Engineer: The target is a LytR/AlgR family response regulator transcription factor from Staphylococcus, possibly just one domain of it.

Target sequence: MKIFICEDDPKQRENMVTIIKNYIMVETIELKRGSNSVYVQYDDIMFFESSTKSHRLIAHLDNRQIEFYGNLKELSQLDDRFFRCHNSFVVNRHNIESIDSKERIVYFKNKEHCYASVRNVKKI

Starting minibinder: SLKRERDEKLAREIEQALKDFFKEEAKRKGSKKKYGIEADIEFDDNDEMILTLIRVVDGKKGKKVTEV

The two are predicted to dock like this:
Amino acid sequence: MKIFICEDDPKQRENMVTIIKNYIMVETIELKRGSNSVYVQYDDIMFFESSTKSHRLIAHLDNRQIEFYGNLKELSQLDDRFFRCHNSFVVNRHNIESIDSKERIVYFKNKEHCYASVRNVKKI
Amino acid sequence: SLKRERDEKLAREIEQALKDFFKEEAKRKGSKKKYGIEADIEFDDNDEMILTLIRVVDGKKGKKVTEV
Repeated sequence: MKIFICEDDPKQRENMVTIIKNYIMVETIELKRGSNSVYVQYDDIMFFESSTKSHRLIAHLDNRQIEFYGNLKELSQLDDRFFRCHNSFVVNRHNIESIDSKERIVYFKNKEHCYASVRNVKKI
Repeated sequence: SLKRERDEKLAREIEQALKDFFKEEAKRKGSKKKYGIEADIEFDDNDEMILTLIRVVDGKKGKKVTEV
């Protein structure tokens, strides 16, 4: 989501921003994309993966992908639902539809999949 | 969509929190001005919510737009 306010008084703008941020800090992540940010609720995300670009990740939502600056380890520390199942992936446990433990494939509600490591697949 | 439902719920919670804040501020200041908050909710082609929260004082909408 993107959030705008219309207010001419600087002090009231500051008050509005503070109140808004208190609500979006609960189960919402800021995906930083250089000069701007996109706010995404935790459960809108299926999984995160490493980008081929340095210091960047891809967030997989229901029907789109968002590239952003981030770190997979830090994402796995935000909430217990975010689990590092592989060096390249952090899954949202709330959006897992099924797991093939034999092949180590994690299927999401949006019909995408990612992979789990041998070490981590049973810990999902 | 479940995403739109979560986004709309969050937008209405923020709208109500702003309404409550400015209502209490007006009481503390003894203000007789009529105030409000309007929430404009749009979704783009990527199903991303664009939320605009507008302060209204005596029927006049704030004009300066700021991204949060």

Analyst: Every structure and binding effect discussed here is computed rather than measured.

Engineer: With the starting design as the reference, the first mutation is Arg6 to Gly. This helix arginine hydrogen-bonds to the target's Gln41 and Asp43 and forms a salt bridge with Asp44. What happens?

Analyst: Predicted binding is unchanged. Gly6 makes no lasting contact, so the arginine's interactions apparently bring little net benefit.

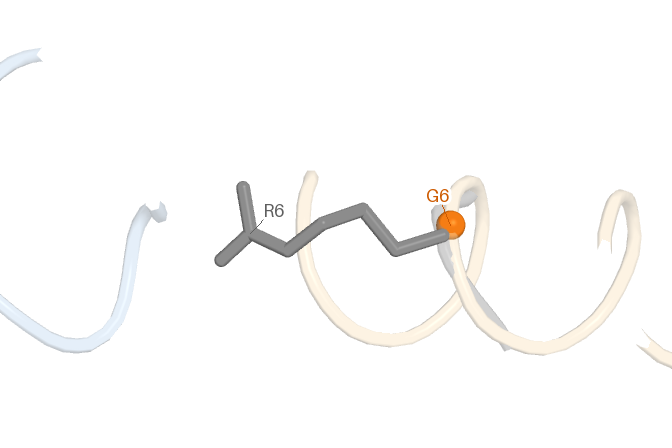
Arg6 to Gly, with no target residue near enough to draw; close-ups show old side chains in gray, new ones in orange and target residues in blue. Dashes in these pictures mark polar contacts in a single prediction; some don't hold up in repeat predictions, and the text doesn't count them.

Engineer: What about Ile50 to Asn? It sits in the binder's second strand, against the target's Phe4.

Analyst: The variant is predicted to bind about as well. Asn50 only grazes the target's Lys2, suggesting that this hydrophobic contact is dispensable.

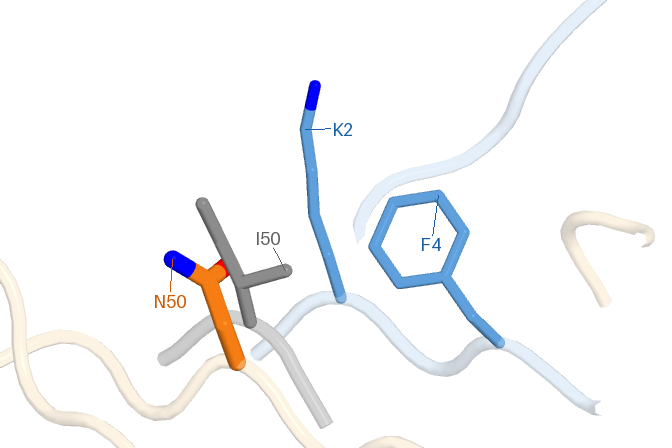
Ile50 to Asn, with the target's Lys2 and Phe4.

Engineer: Take Phe21 to Tyr, Glu48 to Asp and Leu51 to Ile together. On the target, Phe21 touches Asn15 and Ile19, Glu48 bonds to Met1 and Arg64, and Leu51 contacts Ile3 while pairing backbones with Lys2 and Phe4.

Analyst: Predicted binding holds steady. Tyr21 adds a hydrogen bond to Asn15, Asp48 keeps only the Arg64 salt bridge, and Ile51 preserves the leucine's contacts. Each retains similar chemistry, which probably explains the tolerance. The reference stays.

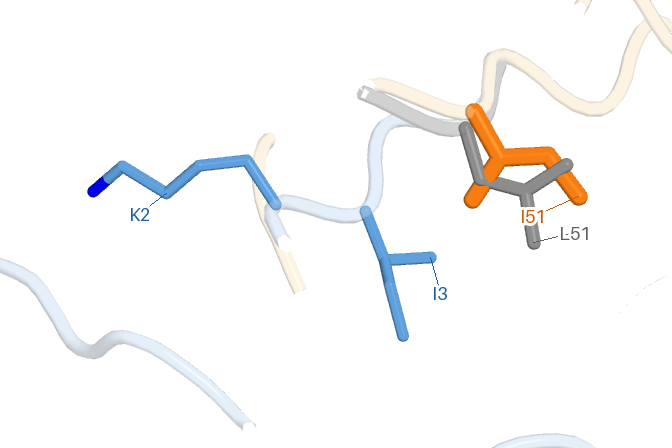
Leu51 to Ile, with the target's Lys2 and Ile3.

Engineer: And Arg6 to Asn, replacing the side chain beside the target's Gln41, Asp43 and Asp44?

Analyst: No real change in affinity is expected. The shorter Asn6 gives up those contacts and merely brushes the target's His94.

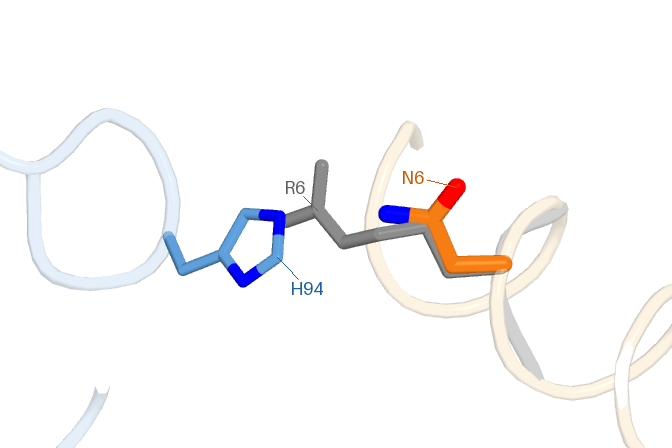
Arg6 to Asn, with the target's His94.

Engineer: How does Arg6 to Lys fare at that same acidic patch?

Analyst: It is an equally good predicted binder. Lys6 keeps the positive charge but finds no stable partner, so charge alone seems insufficient to anchor this position.

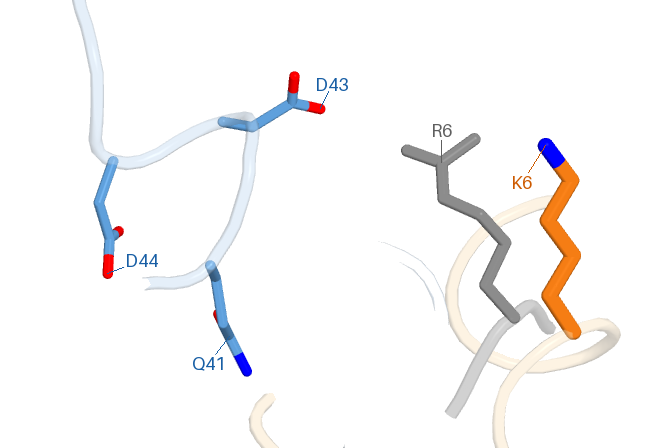
Arg6 to Lys, with the target's Gln41, Asp43 and Asp44.

Engineer: Next come Arg6 to Val, Glu13 to Asp and Lys64 to Gln. Beyond Arg6's acidic patch, Glu13 touches the target's Tyr23. Lys64, in a loop, bonds through its backbone to the target's Glu7 and Asp8 and lies near the similarly charged Arg13.

Analyst: Predicted binding stays level. Val6 has no regular partner, and Asp13 still touches Tyr23. Gln64 keeps the backbone bonds and trades likely repulsion for a hydrogen bond to Arg13, without evident benefit in this combination.

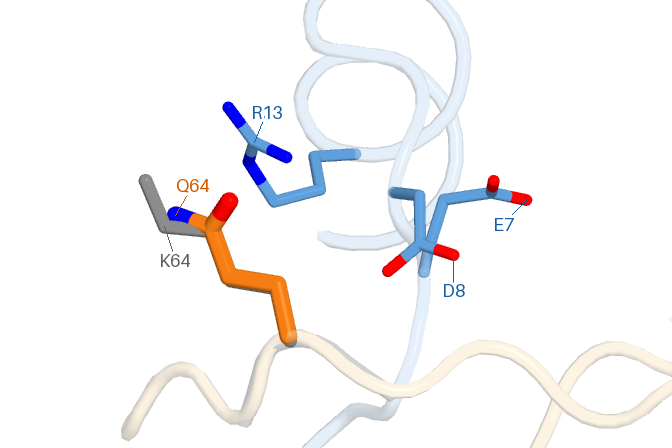
Lys64 to Gln, with the target's Glu7, Asp8 and Arg13.

Engineer: Consider Lys29 to Met, Met49 to Arg and Lys63 to Arg. On the target, Lys29 skims Gln12, Met49 touches Met1 and pairs with Lys2, and Lys63's backbone bonds to Asp8.

Analyst: Together they leave predicted binding unchanged. Met29 makes no persistent contact, while both arginines keep their predecessors' contacts. Those are largely backbone bonds, which can survive a change of side chain.

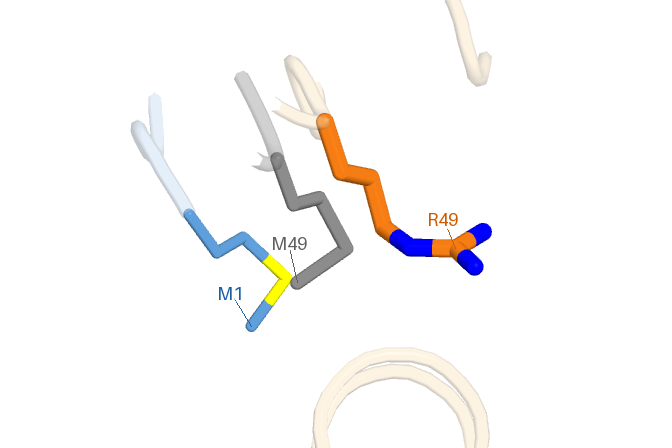
Met49 to Arg, with the target's Met1.

Engineer: What of Leu53 to Asn? This strand residue pairs with the target's Phe4 and Cys6 and rests against Ile20.

Analyst: The variant is predicted to bind far more weakly, and no reliable bound arrangement emerges. A polar amide is probably costly in this hydrophobic spot, where it would shed water without finding good hydrogen-bond partners.

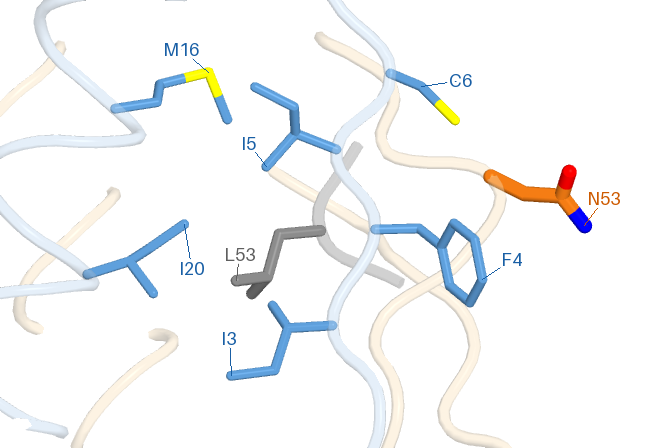
Leu53 to Asn, overlaid on the reference pose, with the target's Phe4, Cys6, Met16 and Ile20.

Engineer: Now Glu48 to Asn. The glutamate hydrogen-bonds to the target's Met1 backbone and forms a salt bridge with its Arg64.

Analyst: Expected affinity is about the same. Asn48 holds neither interaction, so both look optional, perhaps because water competes for these polar groups.

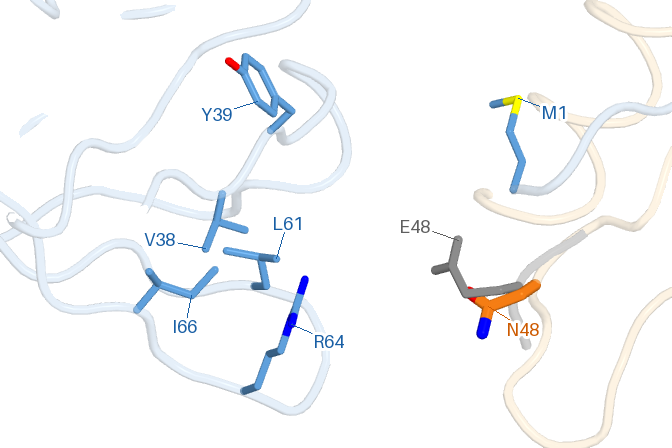
Glu48 to Asn, with target residues including Met1 and Arg64.

Engineer: What does Arg6 to His do, starting again from the arginine at the target's Gln41, Asp43 and Asp44?

Analyst: It is predicted to boost binding, and becomes the reference. His6 engages a different target patch, hydrogen-bonding to Glu27 and Arg81 and packing against His94. The binder's Lys3 also gains contacts with Asp43 and His94. A compact ring that can both donate and accept hydrogen bonds plausibly suits this mixed-charge site, where none of the earlier replacements settles.

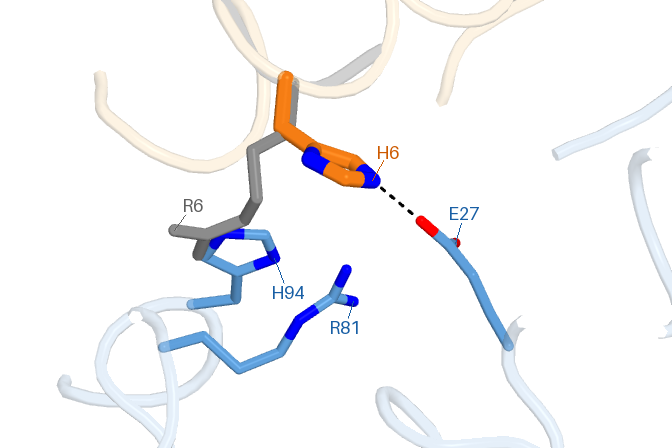
Arg6 to His, with the target's Glu27, Arg81 and His94.

Engineer: Then Lys3 to Asn? That helix lysine now has a salt bridge to the target's Asp43 and leans on His94.

Analyst: Predicted binding is reduced. Asn3 keeps neither contact, and the binder's His6 loses its hydrogen bond to Arg81. The long lysine may help seat this end of the helix.

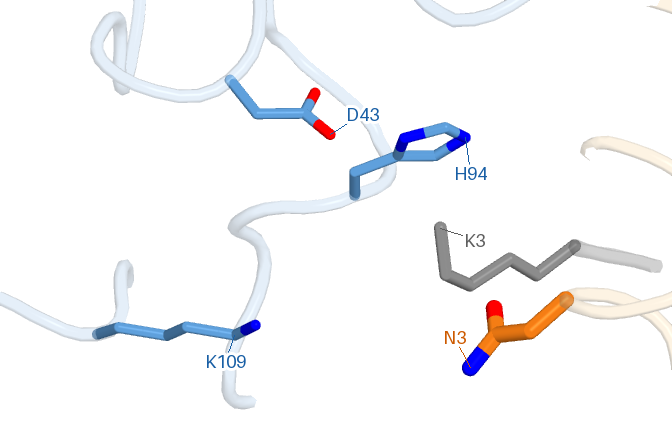
Lys3 to Asn, with the target's Asp43, His94 and Lys109.

Engineer: Suppose we combine His6 to Arg, Phe21 to Tyr and Val65 to Ile. On the target, His6 contacts Glu27, Arg81 and His94, Phe21 touches Asn15 and Ile19, and Val65, in the third strand, touches Phe4.

Analyst: That is a poorer predicted binder. Arg6 returns to the acidic patch, and the binder's Lys3 leaves Asp43 and His94. Tyr21 again bonds to Asn15, and Ile65 stays on Phe4. Losing histidine is the likeliest cause, given its earlier effect alone, though the other mutations may contribute.

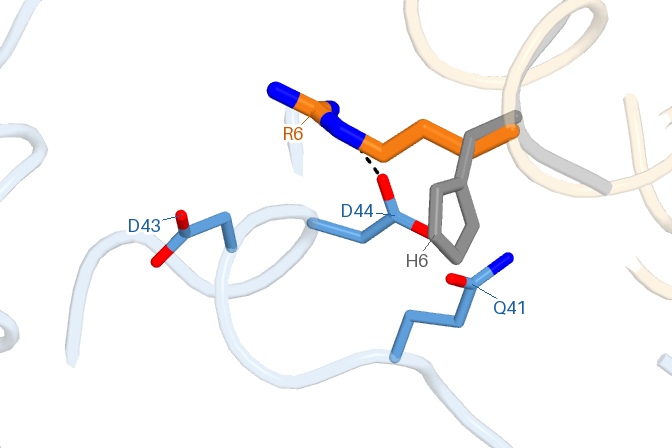
His6 to Arg, with the target's Gln41, Asp43 and Asp44.

Engineer: How about Leu10 to Phe, Leu53 to Val and Glu67 to Arg? On the target, the helix residue Leu10 touches Met1 and Tyr23, Leu53 meets Ile20 and pairs with Phe4 and Cys6, and Glu67 rests on Phe4.

Analyst: This set is expected to enhance affinity, and all three carry forward with His6 as the reference. Phe10 additionally reaches Glu27, Val53 keeps the pairing but packs against Met16, and Arg67 touches Lys2 and Phe4. The binder's Ile14 and Leu18 gain contact with Ile20, although Lys3 loses its salt bridge. Better packing may be responsible, and valine, unlike asparagine, keeps position 53 nonpolar. No single mutation can be credited.

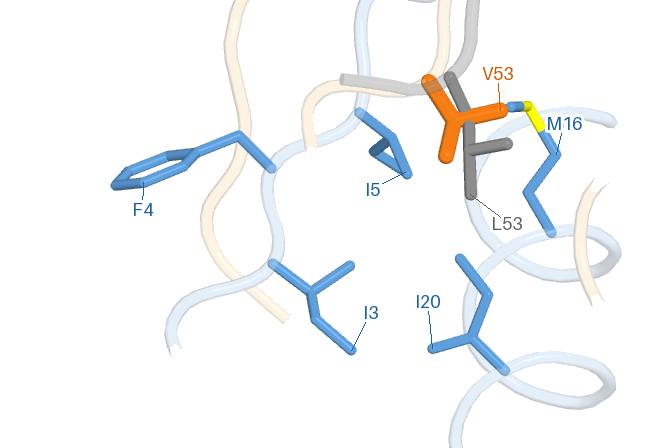
Leu53 to Val, with the target's Phe4, Met16 and Ile20.

Engineer: Next are Leu2 to Phe, Asp47 to Phe and Ile50 to Ser. Their target partners are Arg93, Lys109 through a salt bridge, and Phe4, respectively.

Analyst: The variant is predicted to bind more weakly. Phe2 touches Arg93 and His94, Phe47 has no consistent partner, and Ser50 hardly reaches Lys2. Since position 50 tolerates asparagine earlier, the lost salt bridge is a reasonable but unproven suspect.

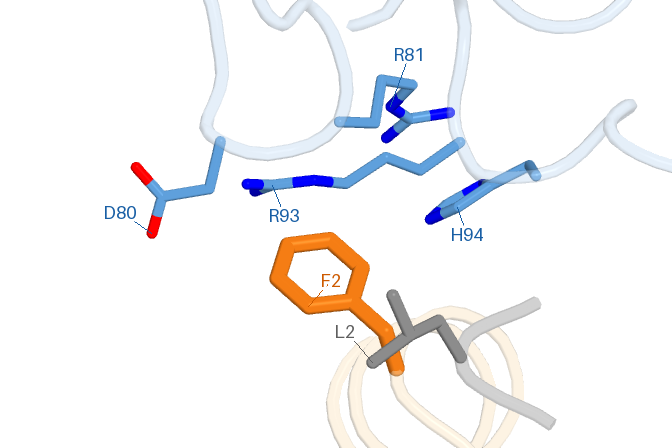
Leu2 to Phe, with the target's Asp80, Arg81, Arg93 and His94.

Engineer: And Ile14 to Thr, Leu51 to Asp and Thr66 to Ile? On the target, Ile14 contacts Ile20 and Tyr23, Leu51 covers Ile3 within the strand pairing, and Thr66 pairs with Ile5.

Analyst: Predicted binding is sharply reduced, with no dependable model of the complex. Burying aspartate's charge beside Ile3 seems especially unfavorable, but the other mutations could share the blame.

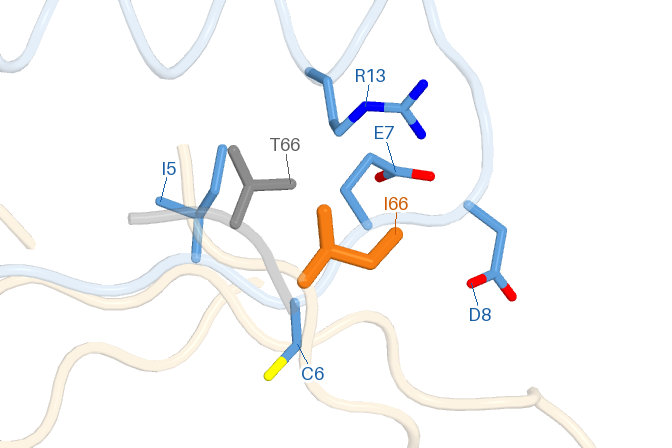
Thr66 to Ile, overlaid on the reference pose, with the target's Ile5, Cys6, Glu7, Asp8 and Arg13.

Engineer: What follows from Leu2 to Lys, Ile14 to Met and Ile54 to His? On the target, Leu2 touches Arg93, Ile14 touches Ile20 and Tyr23, and Ile54 touches Cys6.

Analyst: They are predicted to diminish binding. Met14 and His54 keep the same partners, while the binder's Lys2 leaves Arg93. Repulsion between those positive charges could contribute, though it isn't tested separately.

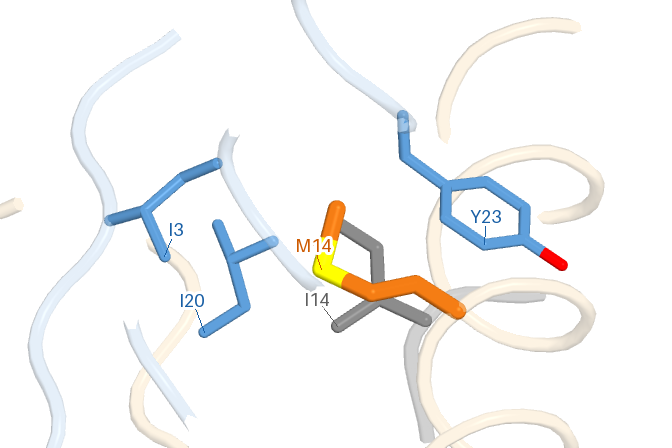
Ile14 to Met, with the target's Ile3, Ile20 and Tyr23.

Engineer: Take Asp7 to Gly, Leu51 to Gly and Lys64 to Asp. On the target, Asp7 lies near the likewise negative Asp43, Leu51 covers Ile3, and Lys64 contacts Glu7, Asp8 and Arg13.

Analyst: This is a much poorer predicted binder, with no trustworthy placement on the target. Gly51 would remove hydrophobic packing and could loosen the strand, Gly7 could weaken the helix, and Asp64 would approach acidic residues. Their effects can't be separated.

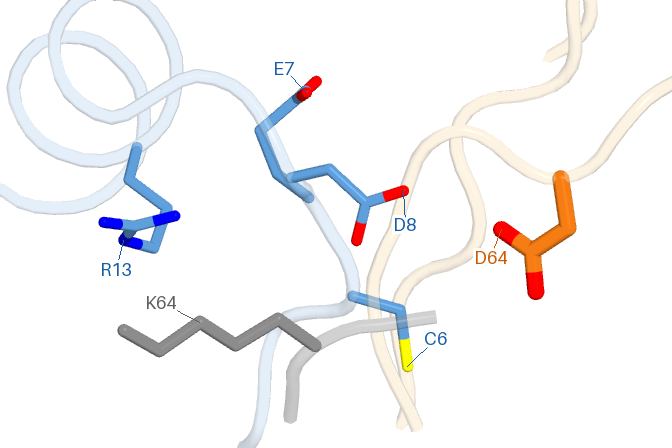
Lys64 to Asp, overlaid on the reference pose, with the target's Cys6, Glu7, Asp8 and Arg13.

Engineer: What about Ala17 to Lys, where the helix lies against the target's Tyr23?

Analyst: It is expected to reduce affinity. Lys17 still touches Tyr23, so the contacts don't explain the drop. A long, charged side chain may simply fit this spot less well.

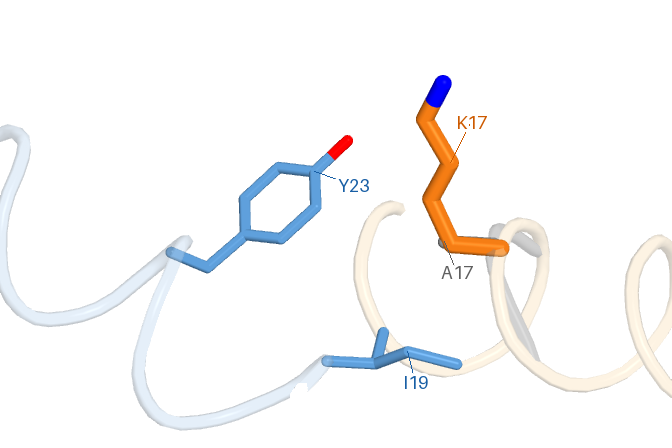
Ala17 to Lys, with the target's Ile19 and Tyr23.

Engineer: And Glu25 to Phe? This helix glutamate hydrogen-bonds to the target's Gln12.

Analyst: Predicted binding is essentially unchanged. Phe25 packs against Gln12 instead, and the binder's Val53 loses touch with Met16. The position seems to accept either chemistry, and the reference stays.

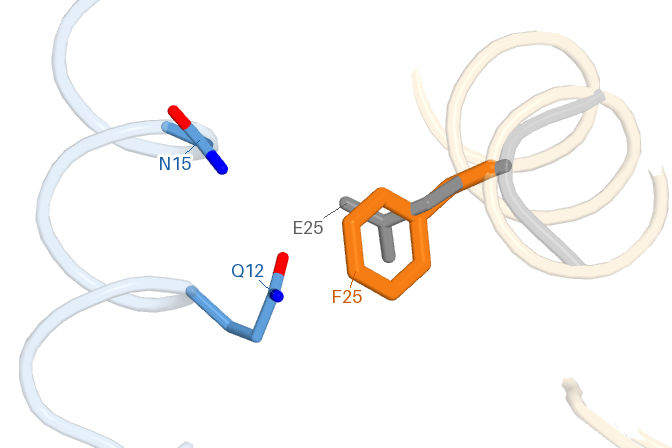
Glu25 to Phe, with the target's Gln12 and Asn15.

Engineer: Which design is best overall?

Analyst: The one carrying Arg6 to His, Leu10 to Phe, Leu53 to Val and Glu67 to Arg, a better predicted binder than the start.

Final sequence: SLKREHDEKFAREIEQALKDFFKEEAKRKGSKKKYGIEADIEFDDNDEMILTVIRVVDGKKGKKVTRV

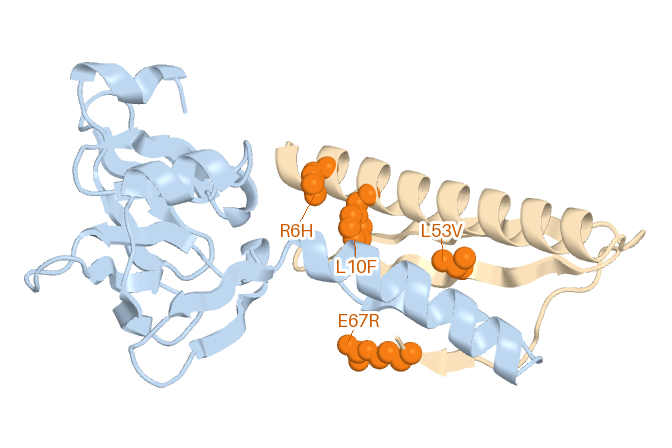
The final complex, with the target pale blue, the binder pale orange and side chains that differ from the start as orange spheres.

Engineer: What does this target want from a binder?

Analyst: The predictions favor backbone pairing along the target's Lys2 to Glu7, supplied by binder residues 49 to 55 and 64 to 68. Positions 51 and 53 appear to need nonpolar side chains, with the clearest evidence at 53. On the binder's helix, Phe10, Ile14, Leu18, Phe21 and Phe22 cover the target's Met16, Ile19, Ile20 and Tyr23, although none is tested alone.

Near the helix's start, the predictions favor histidine at 6, facing the target's Glu27, Arg81 and His94, and lysine over asparagine at 3. Keeping Leu2 and Asp47 is prudent, on evidence from combined mutations only, while positions 25, 48 and 50 look more forgiving. The substitutions to avoid are asparagine at 53, lysine in place of the small Ala17, and probably aspartate or glycine at 51.